# Design review: a minibinder for a Desulfocurvibacter africanus phospholipase/carboxylesterase

The target is the phospholipase/carboxylesterase of Desulfocurvibacter africanus.

Target sequence: MAHSVRAFHPSGSRVTLQYLLHFPSGALEGDWPLAIFLHGAGERGDDPRLLLRQGLPRHAEAHAKDLPFLLVSPQCPDWSSWQQHLGHVEELLEVVMAEHPVDPDRIYLTGISMGGFGAWFLGTERPERFAAVAPICGYGPEALGFPERVCALRQVPVWAFHGAKDTVVPAEESRKLVDALRLCGGDVRLTIYPDVGHDSWTQTYDDPELYDWMLAQRKSRAVEGEPKQSRML

Starting binder: MSRFTREERRELLLLEAEALRRADEAREEARERGLDGEEYKQAIQEFWDQMFEAHFAETPEESKRKIEEAIEEFVRRMRELRERQ

This is the structural model for those sequences.
């Protein structure tokens, strides 16, 4: 088995958040990059082994000898979506970082479908946390302040992916968010697969270019309340 | 540009929060009676599918209607399943 099954009990909550860990290959000495993966609607539950069916945990299980980061894959409970658990995911991240030698400047966020929304939402909520964000077939509800909310990510590299033939989440959802982020000066890329439907994540996670891009990203060291300067005008 | 006003967004957030609260109450009552079969799981899946579709509504009125329909249908199905026990 290439994964560890864990449970997390957030402070002051009756919620238990199940999660998987996949450890990086080869080098277990300090300063690991870390990726957080947010799954889609089909993997909700209280059995985290369901997470091995899709996305980054599926890829990591098959490629354990080559995994270049610690992978954290929380499972959303049946009766909820990521909107209700972003604070719990943040607490989980703190617990994992306290237990493992994680480089806090190399934390990456990714997710698919419902988790693609989760990546946009958590990323815009805590842009200072992440060195890069990769939402796949994601969307941003207007009720939560999208599309303009994405401007919180203007200093965070983003690479969004979508299938042109996606009938579950229209590709226009990614285009709207990417366009908005570009207008406010963000560093954002969009890949549209012309012949792909809803499963745009399998080929994305099997493409080494994603990981080369992620691992090239590192947060700038902030000097007292002054993040990396970017004058986009 | 956003298609919804700030007040419309606030109303939708409150409606969604209330729908989720009602759904959780109905689900917890079913769990307390030991009902956790495939019909309960299917009802939960369909509730989430309907709530998901509301995110893509063209107008705030359409979104509100989809949310209201999702929760009313879910509560009705949960009651029916409990009453068959």
């Amino acid at each position: 088995m290439a994964h560890s099954v864990r449970a997390f009990h957030p402070s002051g909550s009756r919620v238990t958040l199940q999660y998987l860990l996949h450890f990086p290959s080869g080098a277990l000495e300090g300063d690991w990059p870390l990726a957080i993966f947010l799954h889609g609607a089909g993997e909700r539950g209280d059995d985290p082994r369901l997470l091995l069916r899709q996305g980054l945990p599926r890829h990591a299980e098959a490629h354990a000898k080559d995994l270049p980061f610690l992978l954290v894959s929380p499972q959303c409970p049946d009766w909820s979506s990521w909107q209700q658990h972003l604070g719990h995911v943040e607490e989980l991240l703190e617990v994992v970082m306290a237990e493992h030698p994680v480089d806090p400047d190399r934390i990456y966020l990714t997710g698919i479908s419902m988790g693609g929304f989760g990546a946009w939402f958590l990323g815009t909520e805590r842009p200072e946390r992440f060195a890069a964000v990769a939402p796949i077939c994601g969307y941003g509800p207007e009720a939560l302040g999208f599309p303009e909310r994405v401007c919180a990510l203007r200093q965070v590299p983003v690479w969004a992916f979508h299938g042109a033939k996606d009938t579950v989440v229209p590709a226009e959802e990614s285009r709207k968010l990417v366009d908005a982020l570009r207008l406010c000066g963000g560093d954002v890329r969009l890949t549209i697969y012309p012949d792909v439907g809803h499963d745009s994540w399998t080929q994305t996670y099997d493409d080494p270019e994603l990981y080369d891009w992620m691992l090239a990203q590192r947060k700038s060291r902030a000097v007292e309340g002054e993040p990396k300067q970017s004058r986009m005008l | 540009m956003s298609r919804f006003t700030r007040e419309e967004r606030r109303e939708l957030l409150l409606l969604e929060a209330e729908a989720l609260r009602r759904a959780d109450e109905a689900r917890e009552e079913a769990r307390e009676r030991g009902l956790d079969g495939e019909e309960y799981k299917q009802a939960i899946q369909e509730f989430w599918d309907q709530m998901f579709e509301a995110h893509f509504a063209e107008t705030p009125e359409e979104s509100k209607r989809k949310i209201e329909e999702a929760i009313e249908e879910f509560v009705r199905r949960m009651r029916e399943l409990r009453e068959r026990q």

Every structure and binding outcome here is a computed prediction, and none has been measured.

## The binder's aromatic residues and the target's loops

The first mutant is L13E+W48D. Binder L13, in helix 1, rests on target A143 and L144. Binder W48, in helix 2, lies against target R44, W79, S80 and S81 and hydrogen-bonds to the D78 backbone. Modelled binding falls sharply relative to the starting design, which remains the parent. No reliable complex emerges, plausibly because carboxylates are costly to bury where hydrophobic side chains sat.

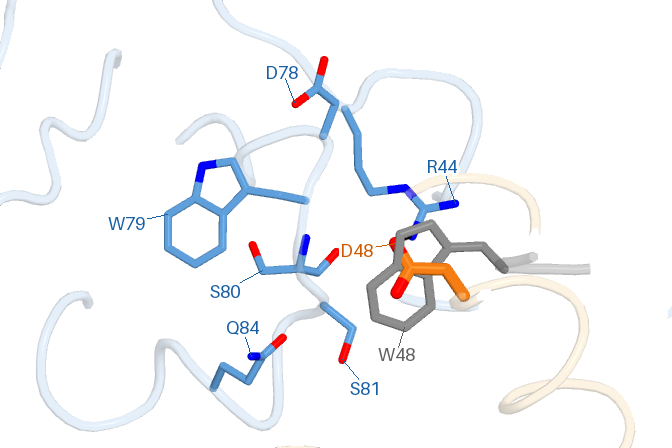
Binder W48D beside target R44, D78, W79, S80 and S81, with the old side chain gray, the new one orange and target residues blue. Only one of the repeated predictions is pictured each time, with dashes for its possible hydrogen bonds; the description keeps to bonds found in a majority of the models.

F4H+W48S replaces the same tryptophan along with F4, which meets target E142 from the binder's N-terminal loop through packing and a backbone hydrogen bond. This mutant is predicted to be a far weaker binder than the parent. Its placement is uncertain. Serine probably leaves the indole's space empty, although either replacement could be responsible.

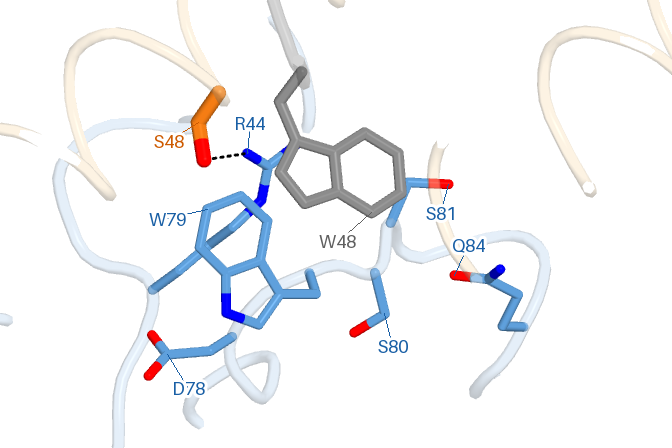
Binder W48S beside target R44, D78, W79, S80 and S81.

F56H changes a helix 2 ring that touches target Y139, P170 and E173. Once it is in the sequence, expected affinity is much lower. The model finds no dependable binding mode, which suggests that a smaller, polar ring cannot serve this patch.

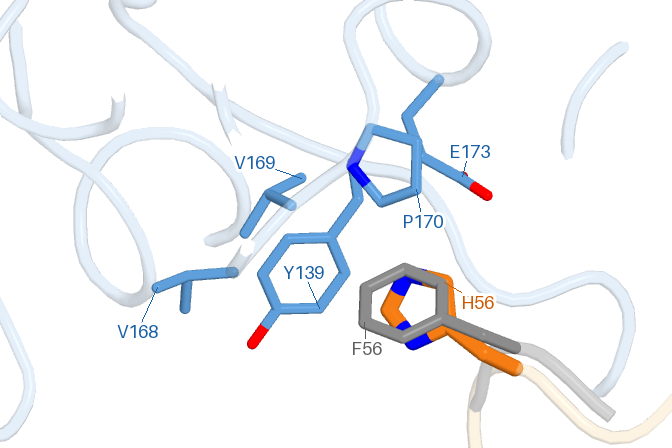
Binder F56H near target Y139, P170 and E173.

F56E puts an acid against those same target residues. The computed call is greatly weakened binding, again without a settled complex. Glutamate likely sacrifices nonpolar packing and may also repel target E173.

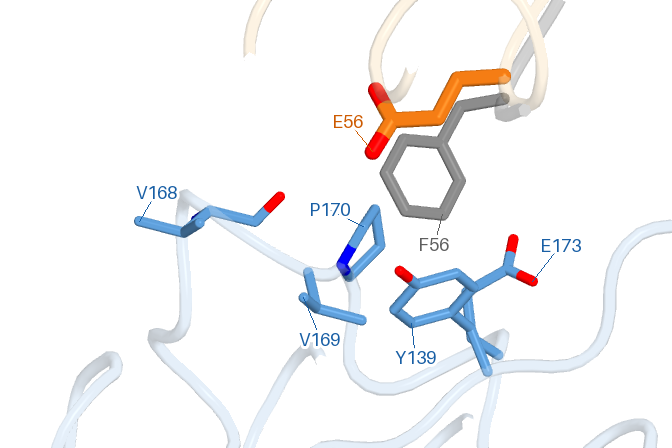
Binder F56E, laid onto the parent's pose, near target Y139, P170 and E173.

## Around target E142 and W79

R9K+A23Y alters helix 1. Binder R9 touches target E142, A143 and G145, hydrogen-bonds to the E142 backbone and forms a salt bridge with E148, while binder A23 has no consistent partner. Per the model, binding rises greatly, and this mutant becomes the parent.

Binder K9 now pairs with both target E142 and E148 and hydrogen-bonds to the F146 backbone. Binder Y23 and W48 each gain a hydrogen bond to the target W79 backbone. W48 also reaches target Q84, and binder S2 meets target P147. Lysine may fit better between the acids while tyrosine spans a gap that alanine cannot, but their contributions cannot be separated.

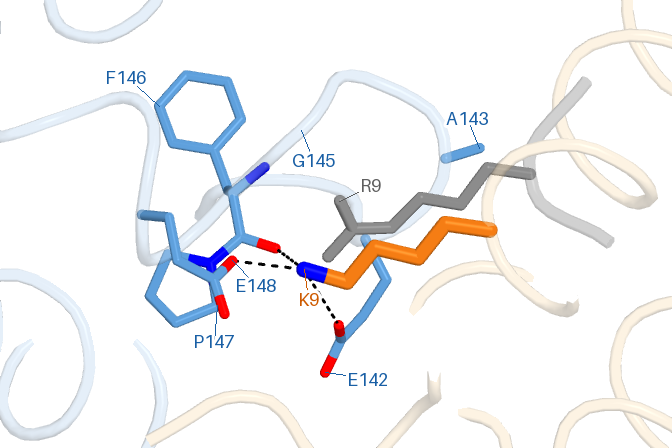
Binder R9K among target E142, F146 and E148.

F4L replaces the binder loop ring that leans on target E142. The mutant is a much weaker predicted binder than the parent. Leucine still touches E142, but binder S2 loses its hold on target E142 and P147, and binder K9 loses its E142 salt bridge. The ring may therefore help position its neighbours.

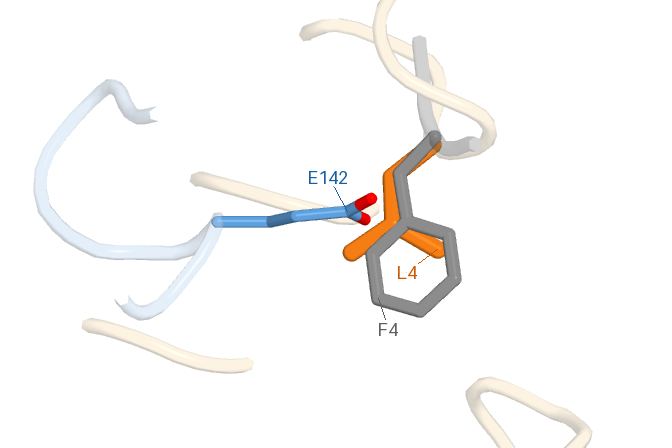
Binder F4L next to target E142.

R27E reverses the charge of a helix 1 residue lying against target W79. With it in place, computed affinity is far lower. The binder has no trustworthy placement. Arginine can lie favorably over an indole, whereas a short, negative side chain probably suits that electron-rich face poorly.

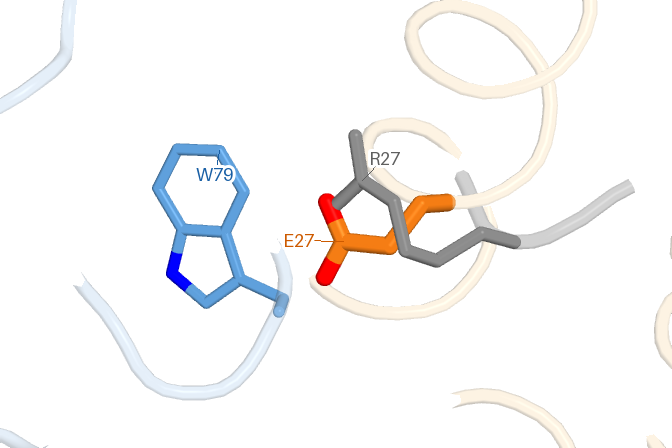
Binder R27E next to target W79.

R27F+F52L changes that arginine together with binder F52, which covers target Y139, V168 and V169 from helix 2. The prediction for this pair is weakened binding. Binder F27 still meets target W79, but binder W48 stops packing there, and L52 retains only target Y139. Leucine's shorter reach could explain the loss, as could disturbance around the tryptophans.

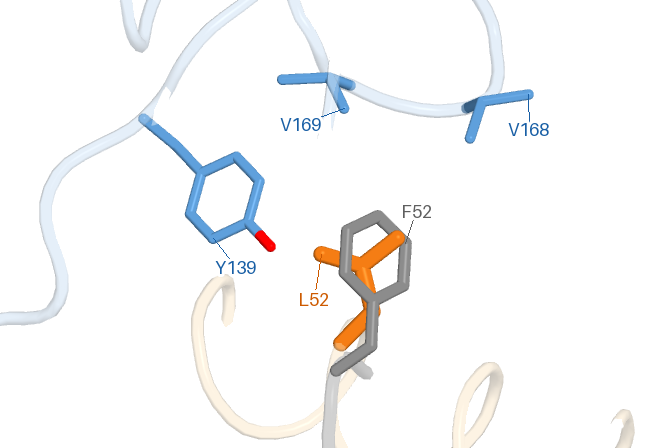
Binder F52L facing target Y139, V168 and V169.

## Along the binder's helices and N-terminus

E16D shortens a helix 1 acid that grazes target Q83 and A143. Modelled binding moves downward from the parent. Binder D16 gains a hydrogen bond to target Q83 and binder L13 gains packing against target L144, so the contacts do not explain the decline.

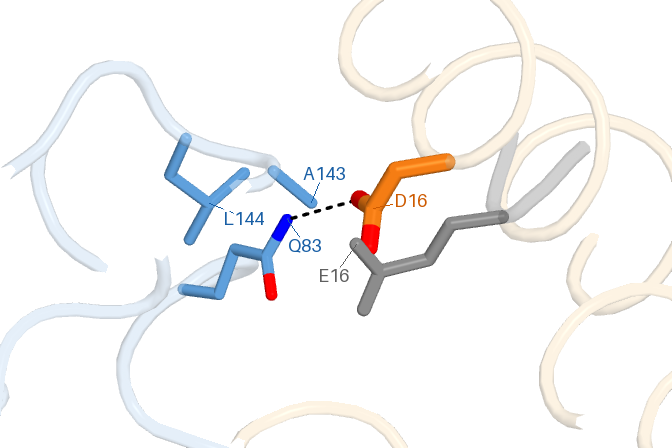
Binder E16D near target Q83, A143 and L144.

I44L swaps a helix 2 residue touching target W79 for its isomer. The mutant is predicted to bind about as well as the parent and is not carried forward. Leucine keeps the contact, suggesting that either aliphatic shape serves.

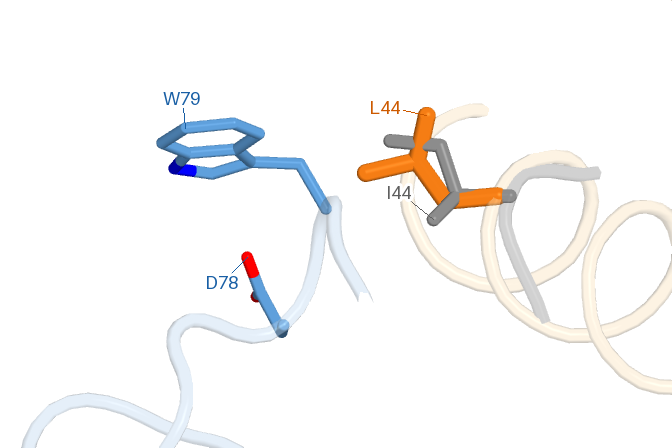
Binder I44L beside target D78 and W79.

M1L+D24N changes lightly engaged positions: binder M1 brushes target P147, K176 and L183, and binder D24, in helix 1, brushes target Q84. With both replacements, expected affinity is much lower. Binder L1 settles against target A180 and L183, N24 skims target W79 and Q84, and binder S2 loses target P147. A shifted terminus or the missing charge might matter, but the contacts offer no clear cause.

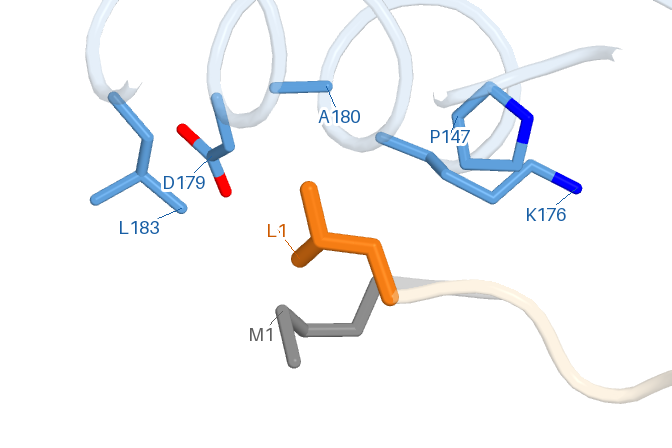
Binder M1L near target P147, K176, A180 and L183.

H55N replaces a helix 2 histidine resting on target Y139 and P141. The computed call is improved binding, and this mutant becomes the parent. Asparagine keeps the same partners, so the contacts leave the gain unexplained, though a smaller polar group may fit more comfortably.

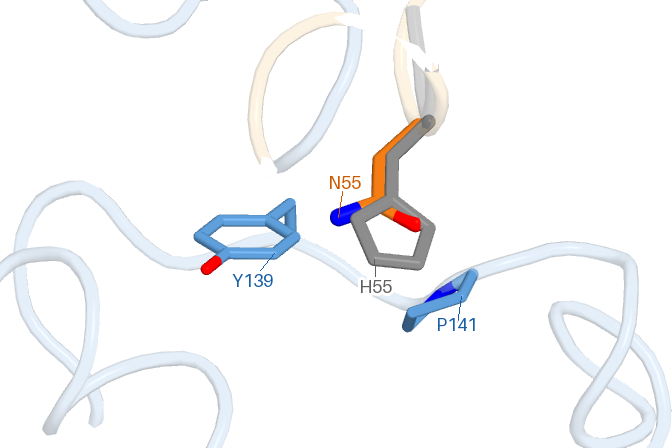
Binder H55N against target Y139 and P141.

K9Q+F56A removes the binder lysine linking target E142, F146 and E148, along with the ring that now covers target Y139, V169, P170 and E173. In the model, binding drops steeply. No convincing complex forms. Glutamine cannot make salt bridges and alanine probably leaves a cavity, so both may contribute.

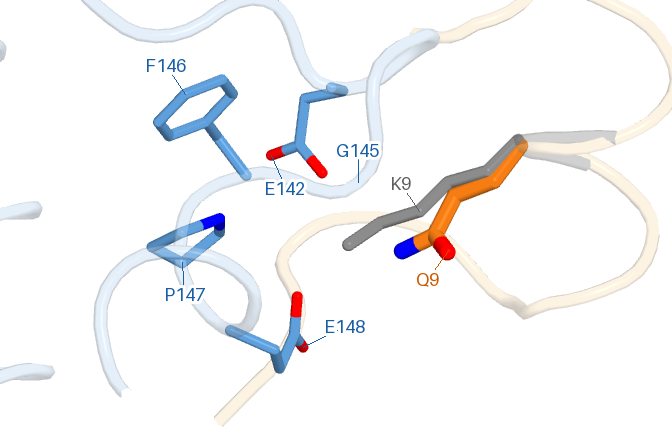
Binder K9Q, laid onto the parent's pose, near target E142, F146 and E148.

## The binder's noncontacting surface and N-terminal loop

R31E+S63A changes positions in helices 1 and 3 that have no lasting contact with the target. The mutant is about equal to the parent in predicted binding and is not kept. Neither new side chain engages the target, which likely explains the tolerance.

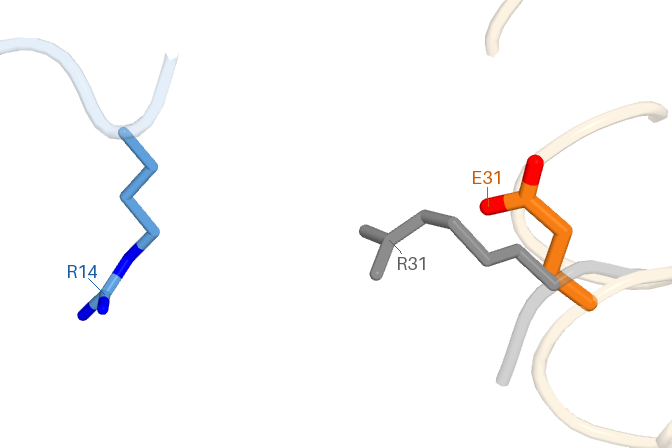
Binder R31E shown with target R14.

M1L+E53L changes binder M1, which in this parent touches target E148 and A180, and binder E53, a helix 2 residue without a regular partner. Once both are in, expected affinity is essentially unchanged, and the parent stays. Binder L1 lies against target D179, A180 and L183, while L53 remains unengaged. This points toward D24N as the cause of the M1L+D24N loss, although the parents differ and neither replacement is tested alone.

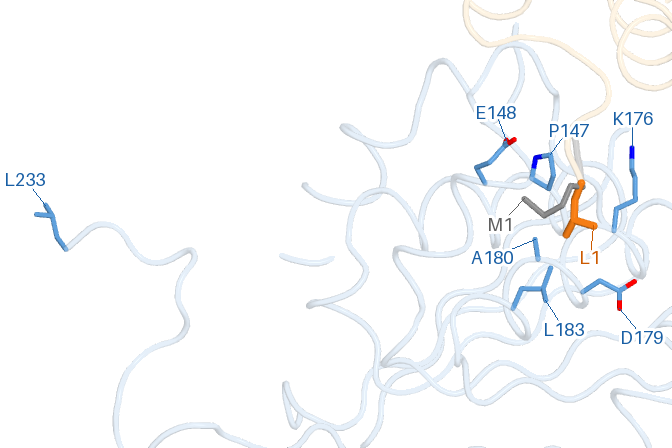
Binder M1L near target E148, D179, A180 and L183.

F4H+Q45R changes the binder ring on target E142 and a helix 2 glutamine with no persistent target contact. The predicted call is greatly weakened binding. Binder H4 still touches target E142, R45 finds no partner, and binder E16 gains packing against target A143. However, binder S2 and K9 lose their hydrogen bond and salt bridge to target E142, and binder W48 loses target R44. The resemblance to F4L suggests that position 4 is responsible, without excluding Q45R.

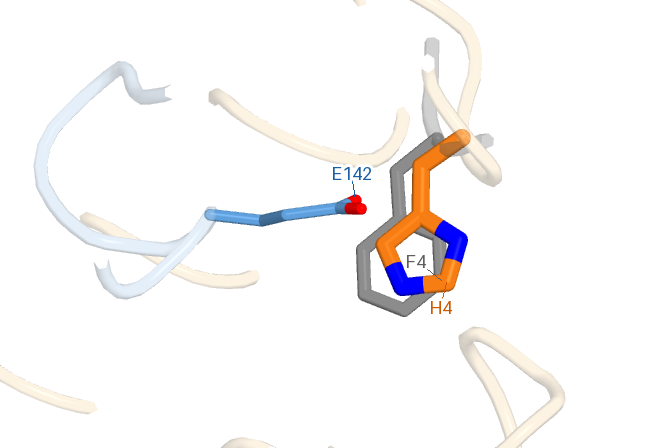
Binder F4H next to target E142.

## The interface as a whole

The best design by predicted binding is R9K+A23Y+H55N. It ranks far above the start, and its interface is modelled with confidence.

Final sequence: MSRFTREEKRELLLLEAEALRRYDEAREEARERGLDGEEYKQAIQEFWDQMFEANFAETPEESKRKIEEAIEEFVRRMRELRERQ

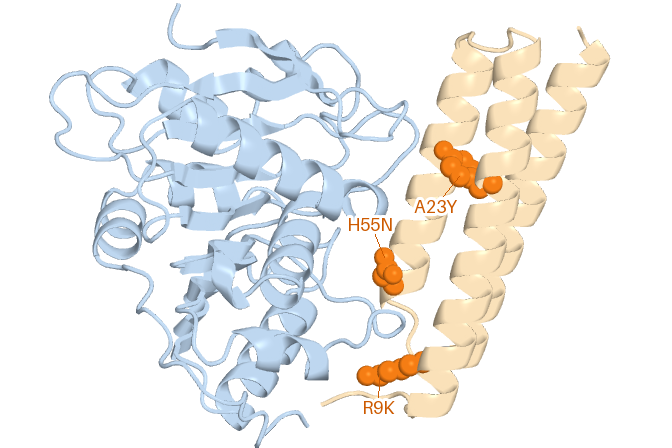
The whole final complex, with the target pale blue, the binder pale orange and side chains that differ from the start as orange spheres.

At the target's acidic E142 and E148, the predictions favor a positive side chain at binder position 9, with phenylalanine at 4 apparently supporting the nearby polar bonds. Around target W79, they favor binder W48, R27, a tyrosine at 23 that reaches the backbone, and isoleucine or leucine at 44. The evidence for K9 and Y23 comes as a pair, so they are best kept together. Along target Y139, P141 and V168 to P170, they favor phenylalanines at binder positions 52 and 56, with asparagine preferred over histidine at 55.

The predictions argue against histidine or glutamate at binder position 56, glutamate at 27, leucine at 4 and aspartate at 16. Paired replacements also counsel caution about shrinking binder W48 or F52, placing histidine at 4, or neutralizing K9 or D24. Binder positions 1, 31, 53 and 63 appear more tolerant, but the replacements tried there bring no predicted gain.